Improving an antibody against Tubby C 2

The target is Tubby C 2, from Staphylococcaceae.

Target sequence, possibly one domain of the protein: MRHYYWELDKRHNKRNVYITDEADNRIGEVKLSNEAGFDEKNSYTFTFKDNDTYFLGLKKRRFKDMNVARYRMIFRGEKFKLRERKIHNIMNFRVDGIINETLYVFKENATGVVEMIKNNTIIGRITDDEIVLNDNAERYEISVLIMMYFMFKLYKREDIPLKKYL

Starting antibody Fv, numbered sequentially along each chain: VH: EVQLVESGGGLVQPGGSLRLSCAASGFTSGYRAFHWVRQAPGKGLEWVASIGTSGSTSSYADSVKGRFTISADTSKNTAYLQMNSLRAEDTAVYYCARLGARDSDSGVSKFFDYWGQGTLVTVSS VL: DIQMTQSPSSLSASVGDRVTITCRASQSIGNYLAWYQQKPGSAPSLLIYSASSLLSGVPSRFSGSRSGTDFTLTISSLQPEDFATYYCQQRSLFTPFTFGQGTKVEIK

Backbone model:
Amino acid sequence: MRHYYWELDKRHNKRNVYITDEADNRIGEVKLSNEAGFDEKNSYTFTFKDNDTYFLGLKKRRFKDMNVARYRMIFRGEKFKLRERKIHNIMNFRVDGIINETLYVFKENATGVVEMIKNNTIIGRITDDEIVLNDNAERYEISVLIMMYFMFKLYKREDIPLKKYL
Amino acid sequence: EVQLVESGGGLVQPGGSLRLSCAASGFTSGYRAFHWVRQAPGKGLEWVASIGTSGSTSSYADSVKGRFTISADTSKNTAYLQMNSLRAEDTAVYYCARLGARDSDSGVSKFFDYWGQGTLVTVSS
Amino acid sequence: DIQMTQSPSSLSASVGDRVTITCRASQSIGNYLAWYQQKPGSAPSLLIYSASSLLSGVPSRFSGSRSGTDFTLTISSLQPEDFATYYCQQRSLFTPFTFGQGTKVEIK
Repeated sequence: MRHYYWELDKRHNKRNVYITDEADNRIGEVKLSNEAGFDEKNSYTFTFKDNDTYFLGLKKRRFKDMNVARYRMIFRGEKFKLRERKIHNIMNFRVDGIINETLYVFKENATGVVEMIKNNTIIGRITDDEIVLNDNAERYEISVLIMMYFMFKLYKREDIPLKKYL
Repeated sequence: EVQLVESGGGLVQPGGSLRLSCAASGFTSGYRAFHWVRQAPGKGLEWVASIGTSGSTSSYADSVKGRFTISADTSKNTAYLQMNSLRAEDTAVYYCARLGARDSDSGVSKFFDYWGQGTLVTVSS
Repeated sequence: DIQMTQSPSSLSASVGDRVTITCRASQSIGNYLAWYQQKPGSAPSLLIYSASSLLSGVPSRFSGSRSGTDFTLTISSLQPEDFATYYCQQRSLFTPFTFGQGTKVEIK
């Protein structure tokens, strides 16, 4: 498993949320993104150091009585749908989607940690303190887990300390 | 007391090998990596290699890729730099350094706030 | 890669002088720049982080500033212990760690 960490600029520039690896290398940056058809306060890009950019956005709701959040992942000109799933008798965060023909599930576990599941196998987890993924995780897998954490915080209606730096 | 202690420097012929060690003590858990920075005589600072304390993630400057290998021993809180196929231009003082803790009060941006005293490597016929 | 161009390469000054050292980044690095002091026979020591923040214990005569991609280290009144070599160093997204070439401050 590889470990990644949040790196924040608390004092100088609230637009800089970086992700670093265990060797203190910055691998990418999270930013807010304003794309047509998406909630401008809850849509994000993750940009790797070679400018490879991944988008995750919350779709604008047309009717408020719809209780299912819808998301779209966009990279390299392709779009992928993800959506909230309600599990009977359990009020926990869960988002499912197919990205590159593979099923991904993002769900809160019993301790409140968000897990990323690929074809029924846990491949990563994310908290306020660290991000953990399989050694062979794809760039889009790293990106979507990081950005999905902000969607989890929105679902919990918790303050998002990290979002203050966007 | 926070300390970084390098060892293993010396005189070696071109094509030879050396292994440097950096032992750390007194650091908080927020210091997750070791870094090697070198300085050739009369010249500036050059980053060489980095490793996470778990030993799973490493990176190298282009000038040493394929010749140098960085490793870590978590139980001893020590990093190692294995230097093979040494060249005259590898002659330098090699410093071990660490970036500041990410949970520092005033800022999360990290820079080299601790340095060892350095160990001299001389590559000469 | 981000290149750090430091100037001057050396300067001569007297005790009490105001000294200014400049570092220019080849592209935007935000505030992710540090200044180090190195005395002969010693390791570098951190003076300023995040462009303008003084490390605890660093004398107030040292200051750092930024204008775009230009960064300045200023010593308001040079002291005998300030004769050293100074390096800037960037830690932006695109390169892990690169240093300026250094500026040697010598007694006039």

All structures and outcomes here are computed, so every verdict reflects a predicted interface and none a measured affinity.

Round 1. The replacements are light-chain S50A+S52L+R91F. Neither CDR-L2 serine holds a steady target contact, and R91 in CDR-L3 only grazes target D24. The variant ranks far lower than the start and has no reliable pose. Removing a positive charge near an aspartate may contribute, but the three effects cannot be separated.

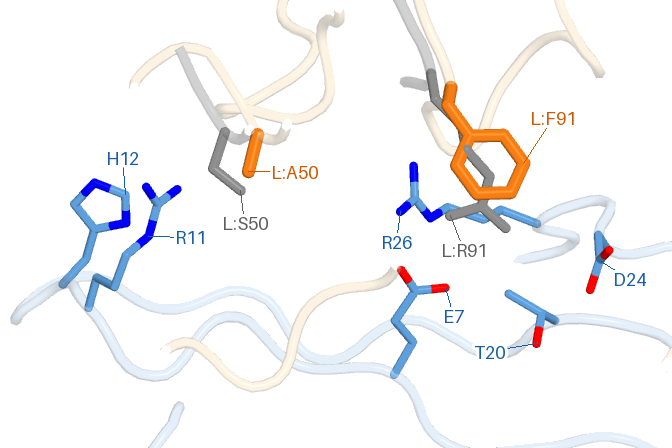
Light-chain R91F and S50A near target E7, R11, D24 and R26, with old side chains in gray, new ones in orange and target residues in blue. Dashes in these pictures mark polar contacts in a single prediction; only those that persist from model to model count as bonds in the text.

Round 2. Heavy-chain R32Y is paired with light-chain S53Q. R32 in CDR-H1 packs against target Y5 and forms a salt bridge with D24, while S53 has no lasting contact. The pair is predicted to be very harmful, and the model cannot place the antibody with confidence. Tyrosine cannot form that salt bridge, which makes R32Y the likelier cause.

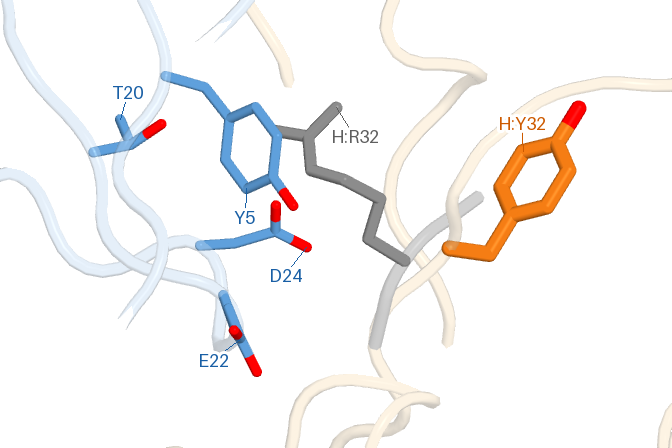
Heavy-chain R32Y with target Y5, T20, E22 and D24.

Round 3. In heavy-chain T57S+K110N, the CDR-H2 threonine rests against target D21 and the CDR-H3 lysine brushes E7. This design is far inferior by the score, with no dependable pose. Serine lacks threonine's methyl group and asparagine lacks lysine's charge and reach; either loss could matter.

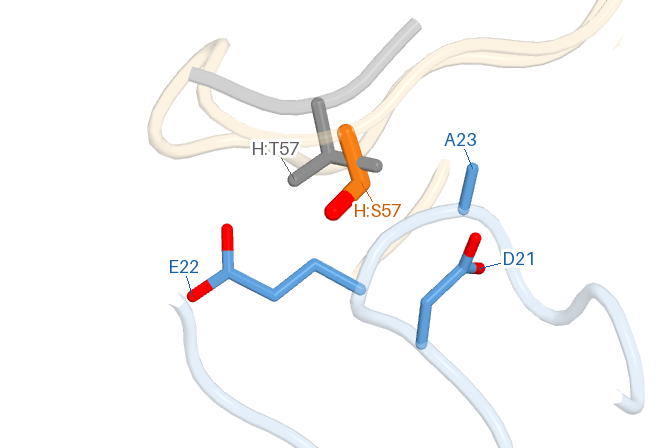
Heavy-chain T57S beside target D21, E22 and A23.

Round 4. Next comes heavy-chain G52K+V108K. G52 in CDR-H2 lightly touches target E22 and A23, and V108 in CDR-H3 makes no regular contact. The replacements are expected to hurt badly, and no clear binding mode emerges. Although lysine complements nearby acids, there may be no room for it where glycine sits.

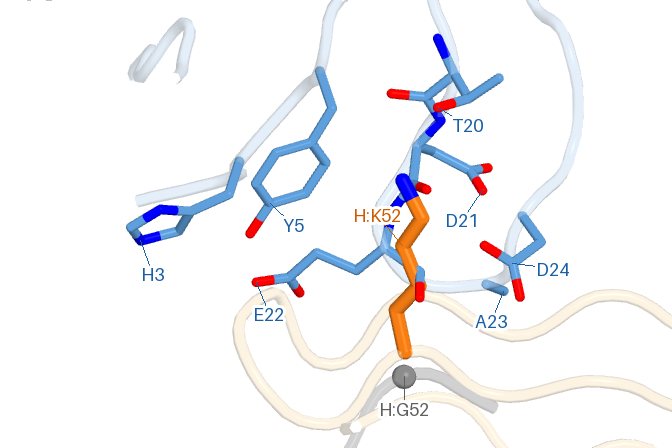
Heavy-chain G52K laid onto the earlier design's pose, near target D21, E22, A23 and D24.

Round 5. Heavy-chain L99Q+R102N alters two CDR-H3 residues: L99 just reaches target D24, and R102 lies against Y5. The variant ranks lower, and its placement is uncertain. A short, neutral asparagine may be unable to cover the tyrosine ring as arginine does, though the polar glutamine could also be responsible.

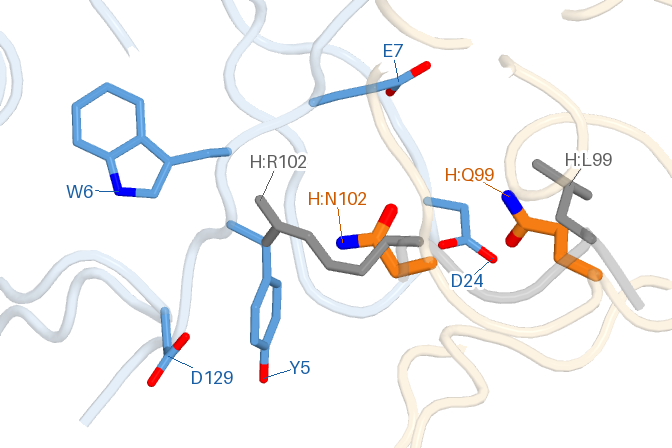
Heavy-chain L99Q+R102N laid onto the earlier design's pose, near target Y5, W6, E7 and D24.

Round 6. Heavy-chain R32K+L99F changes the arginine that contacts target Y5 and D24, along with the leucine at the edge of D24. By the score it is much inferior, and no trustworthy pose results. Lysine keeps the charge, so arginine's flat, hydrogen-bonding tip may be important too. Alternatively, phenylalanine may crowd the site.

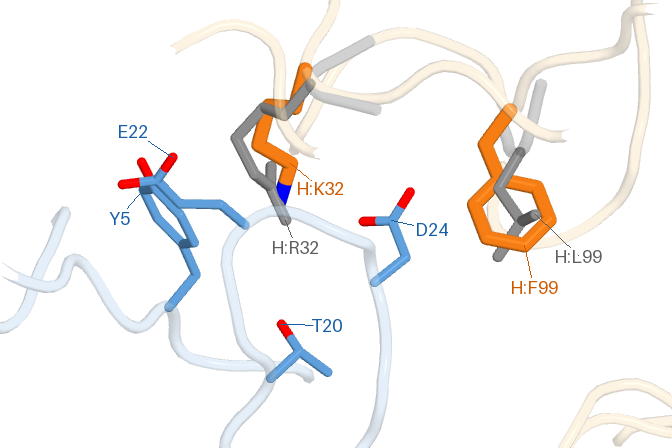
Heavy-chain R32K+L99F with target Y5, T20, E22 and D24.

Round 7. Light-chain P96D replaces a CDR-L3 proline that has no steady target contact. This single replacement is predicted to be strongly harmful and leaves the pose unresolved. Contacts do not explain the result, but proline restricts the backbone and may hold the loop in shape.

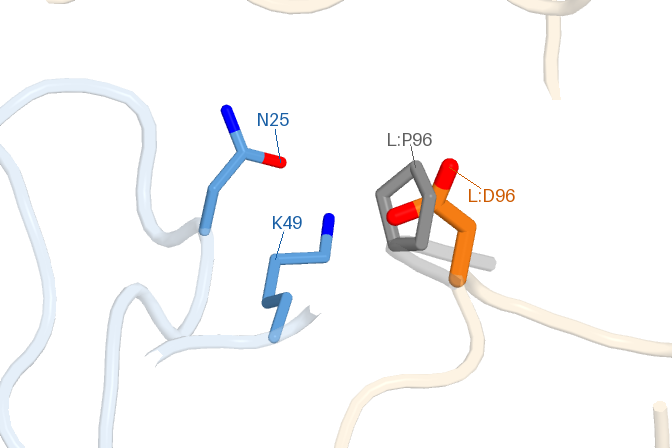
Light-chain P96D near target N25 and K49.

Round 8. Heavy-chain I51N accompanies light-chain S50T. I51 in CDR-H2 has only a glancing contact with target A23, and S50 has no consistent one. The design ranks much lower, without a reliable placement. Isoleucine here commonly faces into the antibody, so a polar substitute might unsettle the loop.

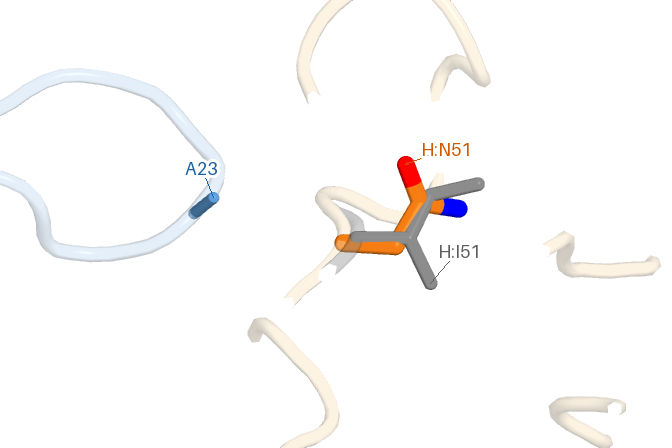
Heavy-chain I51N near target A23.

Round 9. Heavy-chain S104V joins light-chain Y49F+P96Y. S104 in CDR-H3 skims target K10, while framework Y49 and P96 make no steady contact. The combination is expected to hurt, and its pose is undetermined. This fits a structural role for the proline without isolating it.

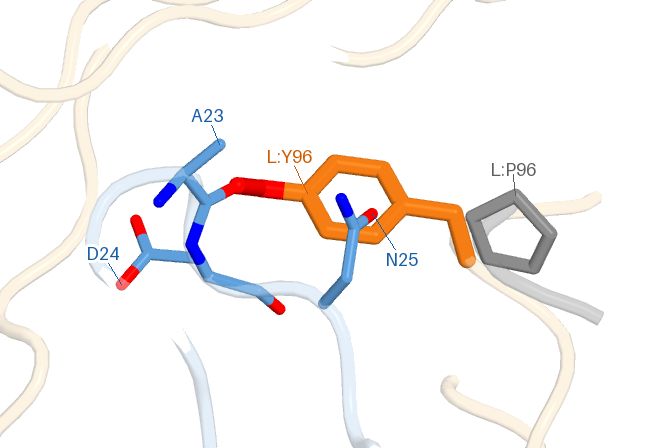
Light-chain P96Y near target A23, D24 and N25.

Round 10. Heavy-chain K110L+F111Y changes CDR-H3 neighbors, of which K110 brushes target E7 and F111 has no stable contact. The variant is inferior by the score and cannot be placed confidently. It removes a charge and adds a hydroxyl, and such sparse contacts do not reveal which matters.

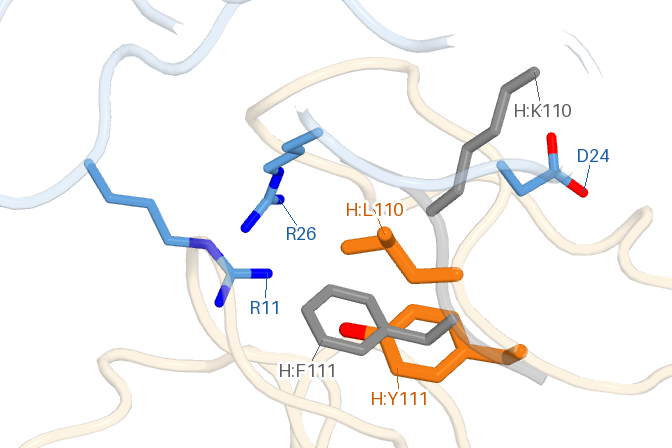
Heavy-chain K110L+F111Y with target R11, D24 and R26.

Round 11. Heavy-chain D103N neutralizes a CDR-H3 aspartate that makes no steady target contact. It ranks higher than the start and becomes the best design so far. N103 has no steady contact either, but the pose shifts: heavy-chain K110 gains a salt bridge with target D24, and heavy-chain S54 gains a backbone hydrogen bond to E22. Removing a negative charge plausibly eases the loop's approach to an acidic surface.

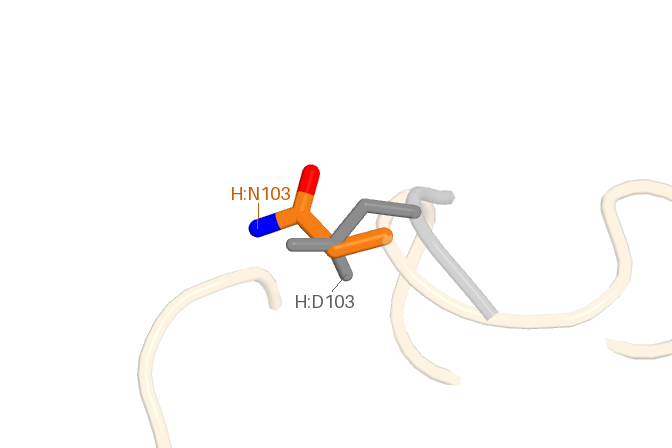
Heavy-chain D103N, with the old binder laid onto the new pose and no target residue close enough to draw.

Round 12. With D103N in place, heavy-chain F111Y is combined with light-chain G30D. F111 still lacks a regular contact, and G30 in CDR-L1 grazes target R11. The pair ranks far below the best design so far, with no convincing pose. F111Y has now appeared in two lower-ranking variants, suggesting that its hydroxyl may disturb the base of CDR-H3, though it is never tested alone.

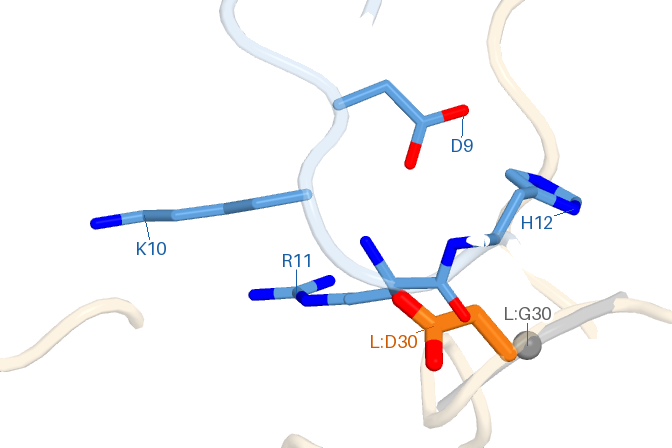
Light-chain G30D laid onto the earlier design's pose, near target D9, K10, R11 and H12.

Round 13. Heavy-chain K110L is tried with light-chain G30D+N31D. In the current pose, K110 packs against and forms salt bridges with target E7 and D24. G30 grazes R11, and N31 has no steady contact. The set is predicted to be helpful and is carried forward. Light-chain D30 forms a salt bridge with target K14, and D31 with both R11 and K14, despite lying near the like-charged D9. L110 keeps only the packing against E7.

As the pose shifts, heavy-chain A33 settles against target A23 and D24, and heavy-chain H35 hydrogen-bonds to D24. Lost are the heavy-chain S54 backbone bond to E22, the heavy-chain R102 bond to the W6 backbone, and a light-chain R91 salt bridge with D24. Matching an acidic CDR-L1 to a basic target loop probably outweighs these losses. K110L and G30D each previously accompanied F111Y, which strengthens the suspicion against that tyrosine.

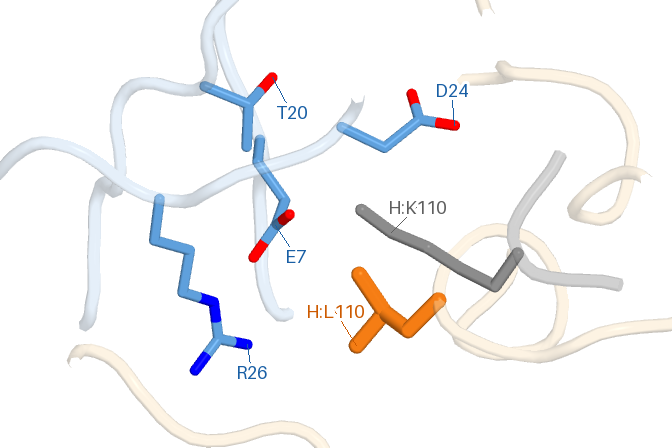
Heavy-chain K110L with target E7, T20, D24 and R26.

Round 14. The replacements are heavy-chain A101P and light-chain R91A. A101 in CDR-H3 has no steady contact. R91 now forms a salt bridge with target E7 and a hydrogen bond to the D24 backbone, but sits near the positive R26. The variant is superior by the score and becomes the best design so far. Neither new residue touches the target steadily, yet the pose moves again. Heavy-chain R32 leaves Y5, gains a salt bridge with E7 and packs against D24, while heavy-chain N103 hydrogen-bonds to the W6 backbone. Proline may stiffen CDR-H3, and alanine may relieve repulsion while freeing space that the phenylalanine of round 1 would fill. Neither can be credited alone.

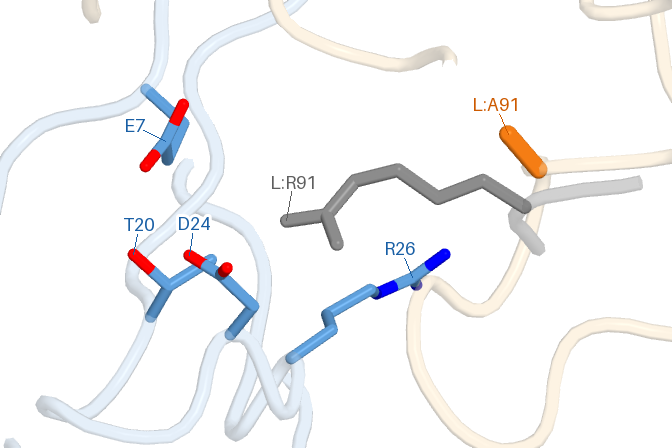
Light-chain R91A with target E7, T20, D24 and R26.

Round 15. Heavy-chain R32N+G52L+D105L follows. R32 has salt bridges with target E7 and D24, G52 lightly touches E22 and A23, and D105 in CDR-H3 brushes K10 and R11. The set is expected to hurt severely, and the model finds no reliable pose. Losing the salt bridges and crowding the glycine site would both fit earlier rounds, and removing an acid near two basic residues may add to the cost.

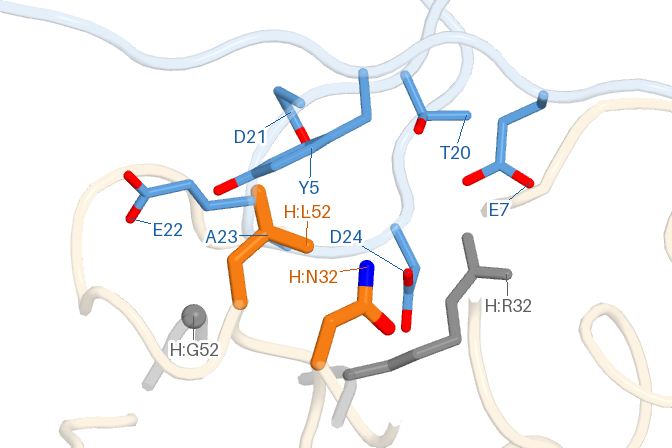
Heavy-chain R32N+G52L laid onto the earlier design's pose, near target E7, E22, A23 and D24.

Round 16. Heavy-chain S58R+S104L is combined with light-chain S92R. S58 in CDR-H2 grazes target A23, S104 grazes K10, and S92 in CDR-L3 makes a backbone hydrogen bond with R26. The design ranks far lower. R58 finds no steady partner, while L104 packs against target L8. R92 keeps the backbone bond, packs against and hydrogen-bonds to Y18, and forms a salt bridge with E29, but brings its charge close to R26. Heavy-chain L110 gains packing against E7, and light-chain A91 a backbone bond to R26. However, light-chain L93, F94 and T95 lose contacts with target K49, E7 and D24, respectively. Disruption of CDR-L3, perhaps through the repulsion, seems to outweigh the additions.

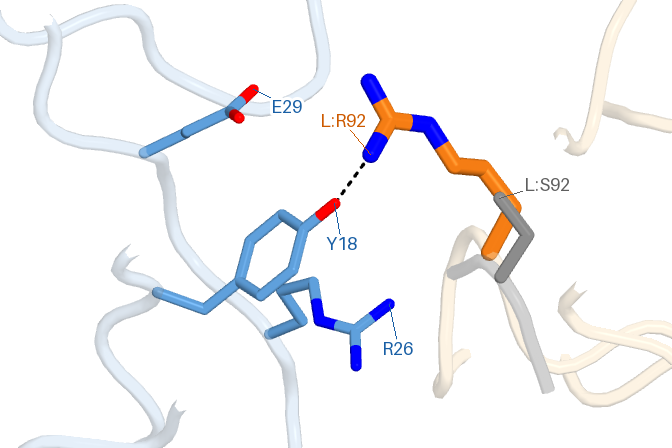
Light-chain S92R with target Y18, R26 and E29.

The best design overall comes from round 14, carrying heavy-chain A101P+D103N+K110L and light-chain G30D+N31D+R91A. It ranks far higher than the start, and its predicted interface is moderately confident.

Final sequence: VH: EVQLVESGGGLVQPGGSLRLSCAASGFTSGYRAFHWVRQAPGKGLEWVASIGTSGSTSSYADSVKGRFTISADTSKNTAYLQMNSLRAEDTAVYYCARLGPRNSDSGVSLFFDYWGQGTLVTVSS VL: DIQMTQSPSSLSASVGDRVTITCRASQSIDDYLAWYQQKPGSAPSLLIYSASSLLSGVPSRFSGSRSGTDFTLTISSLQPEDFATYYCQQASLFTPFTFGQGTKVEIK

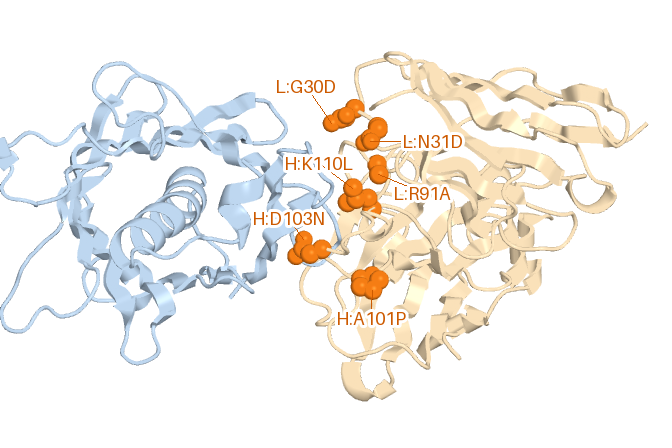
The whole final complex, with the target pale blue, the binder pale orange and side chains that differ from the start as orange spheres.

Against this target, the predictions favor matching charge patch by patch. The acidic E7 and D24 are met by arginines at heavy-chain 32 and 102, with heavy-chain H35 and L99 also contacting D24. The basic R11 and K14 suit aspartates at light-chain 30 and 31. Neutral asparagine is preferred to aspartate at heavy-chain 103, where it ends up hydrogen-bonding to the backbone of target W6 and L8.

Around target D21 to A23, the model favors small residues: heavy-chain A33, S50, G52, S54, S56 and T57. Aromatics cover the neighboring strands, with light-chain Y32 against target D9 and Y18, and light-chain F94 against E7, Y18 and T20. Backbone hydrogen bonds from light-chain S92, L93 and T95 secure CDR-L3 to target R26, K49 and D24.

The predictions argue against losing heavy-chain R32, enlarging heavy-chain G52, introducing heavy-chain F111Y, or placing arginine at light-chain 91 or 92 near target R26, although all of this rests on combined replacements. The most direct warning is light-chain P96D, which suggests keeping that proline even though it makes no steady contact with the target.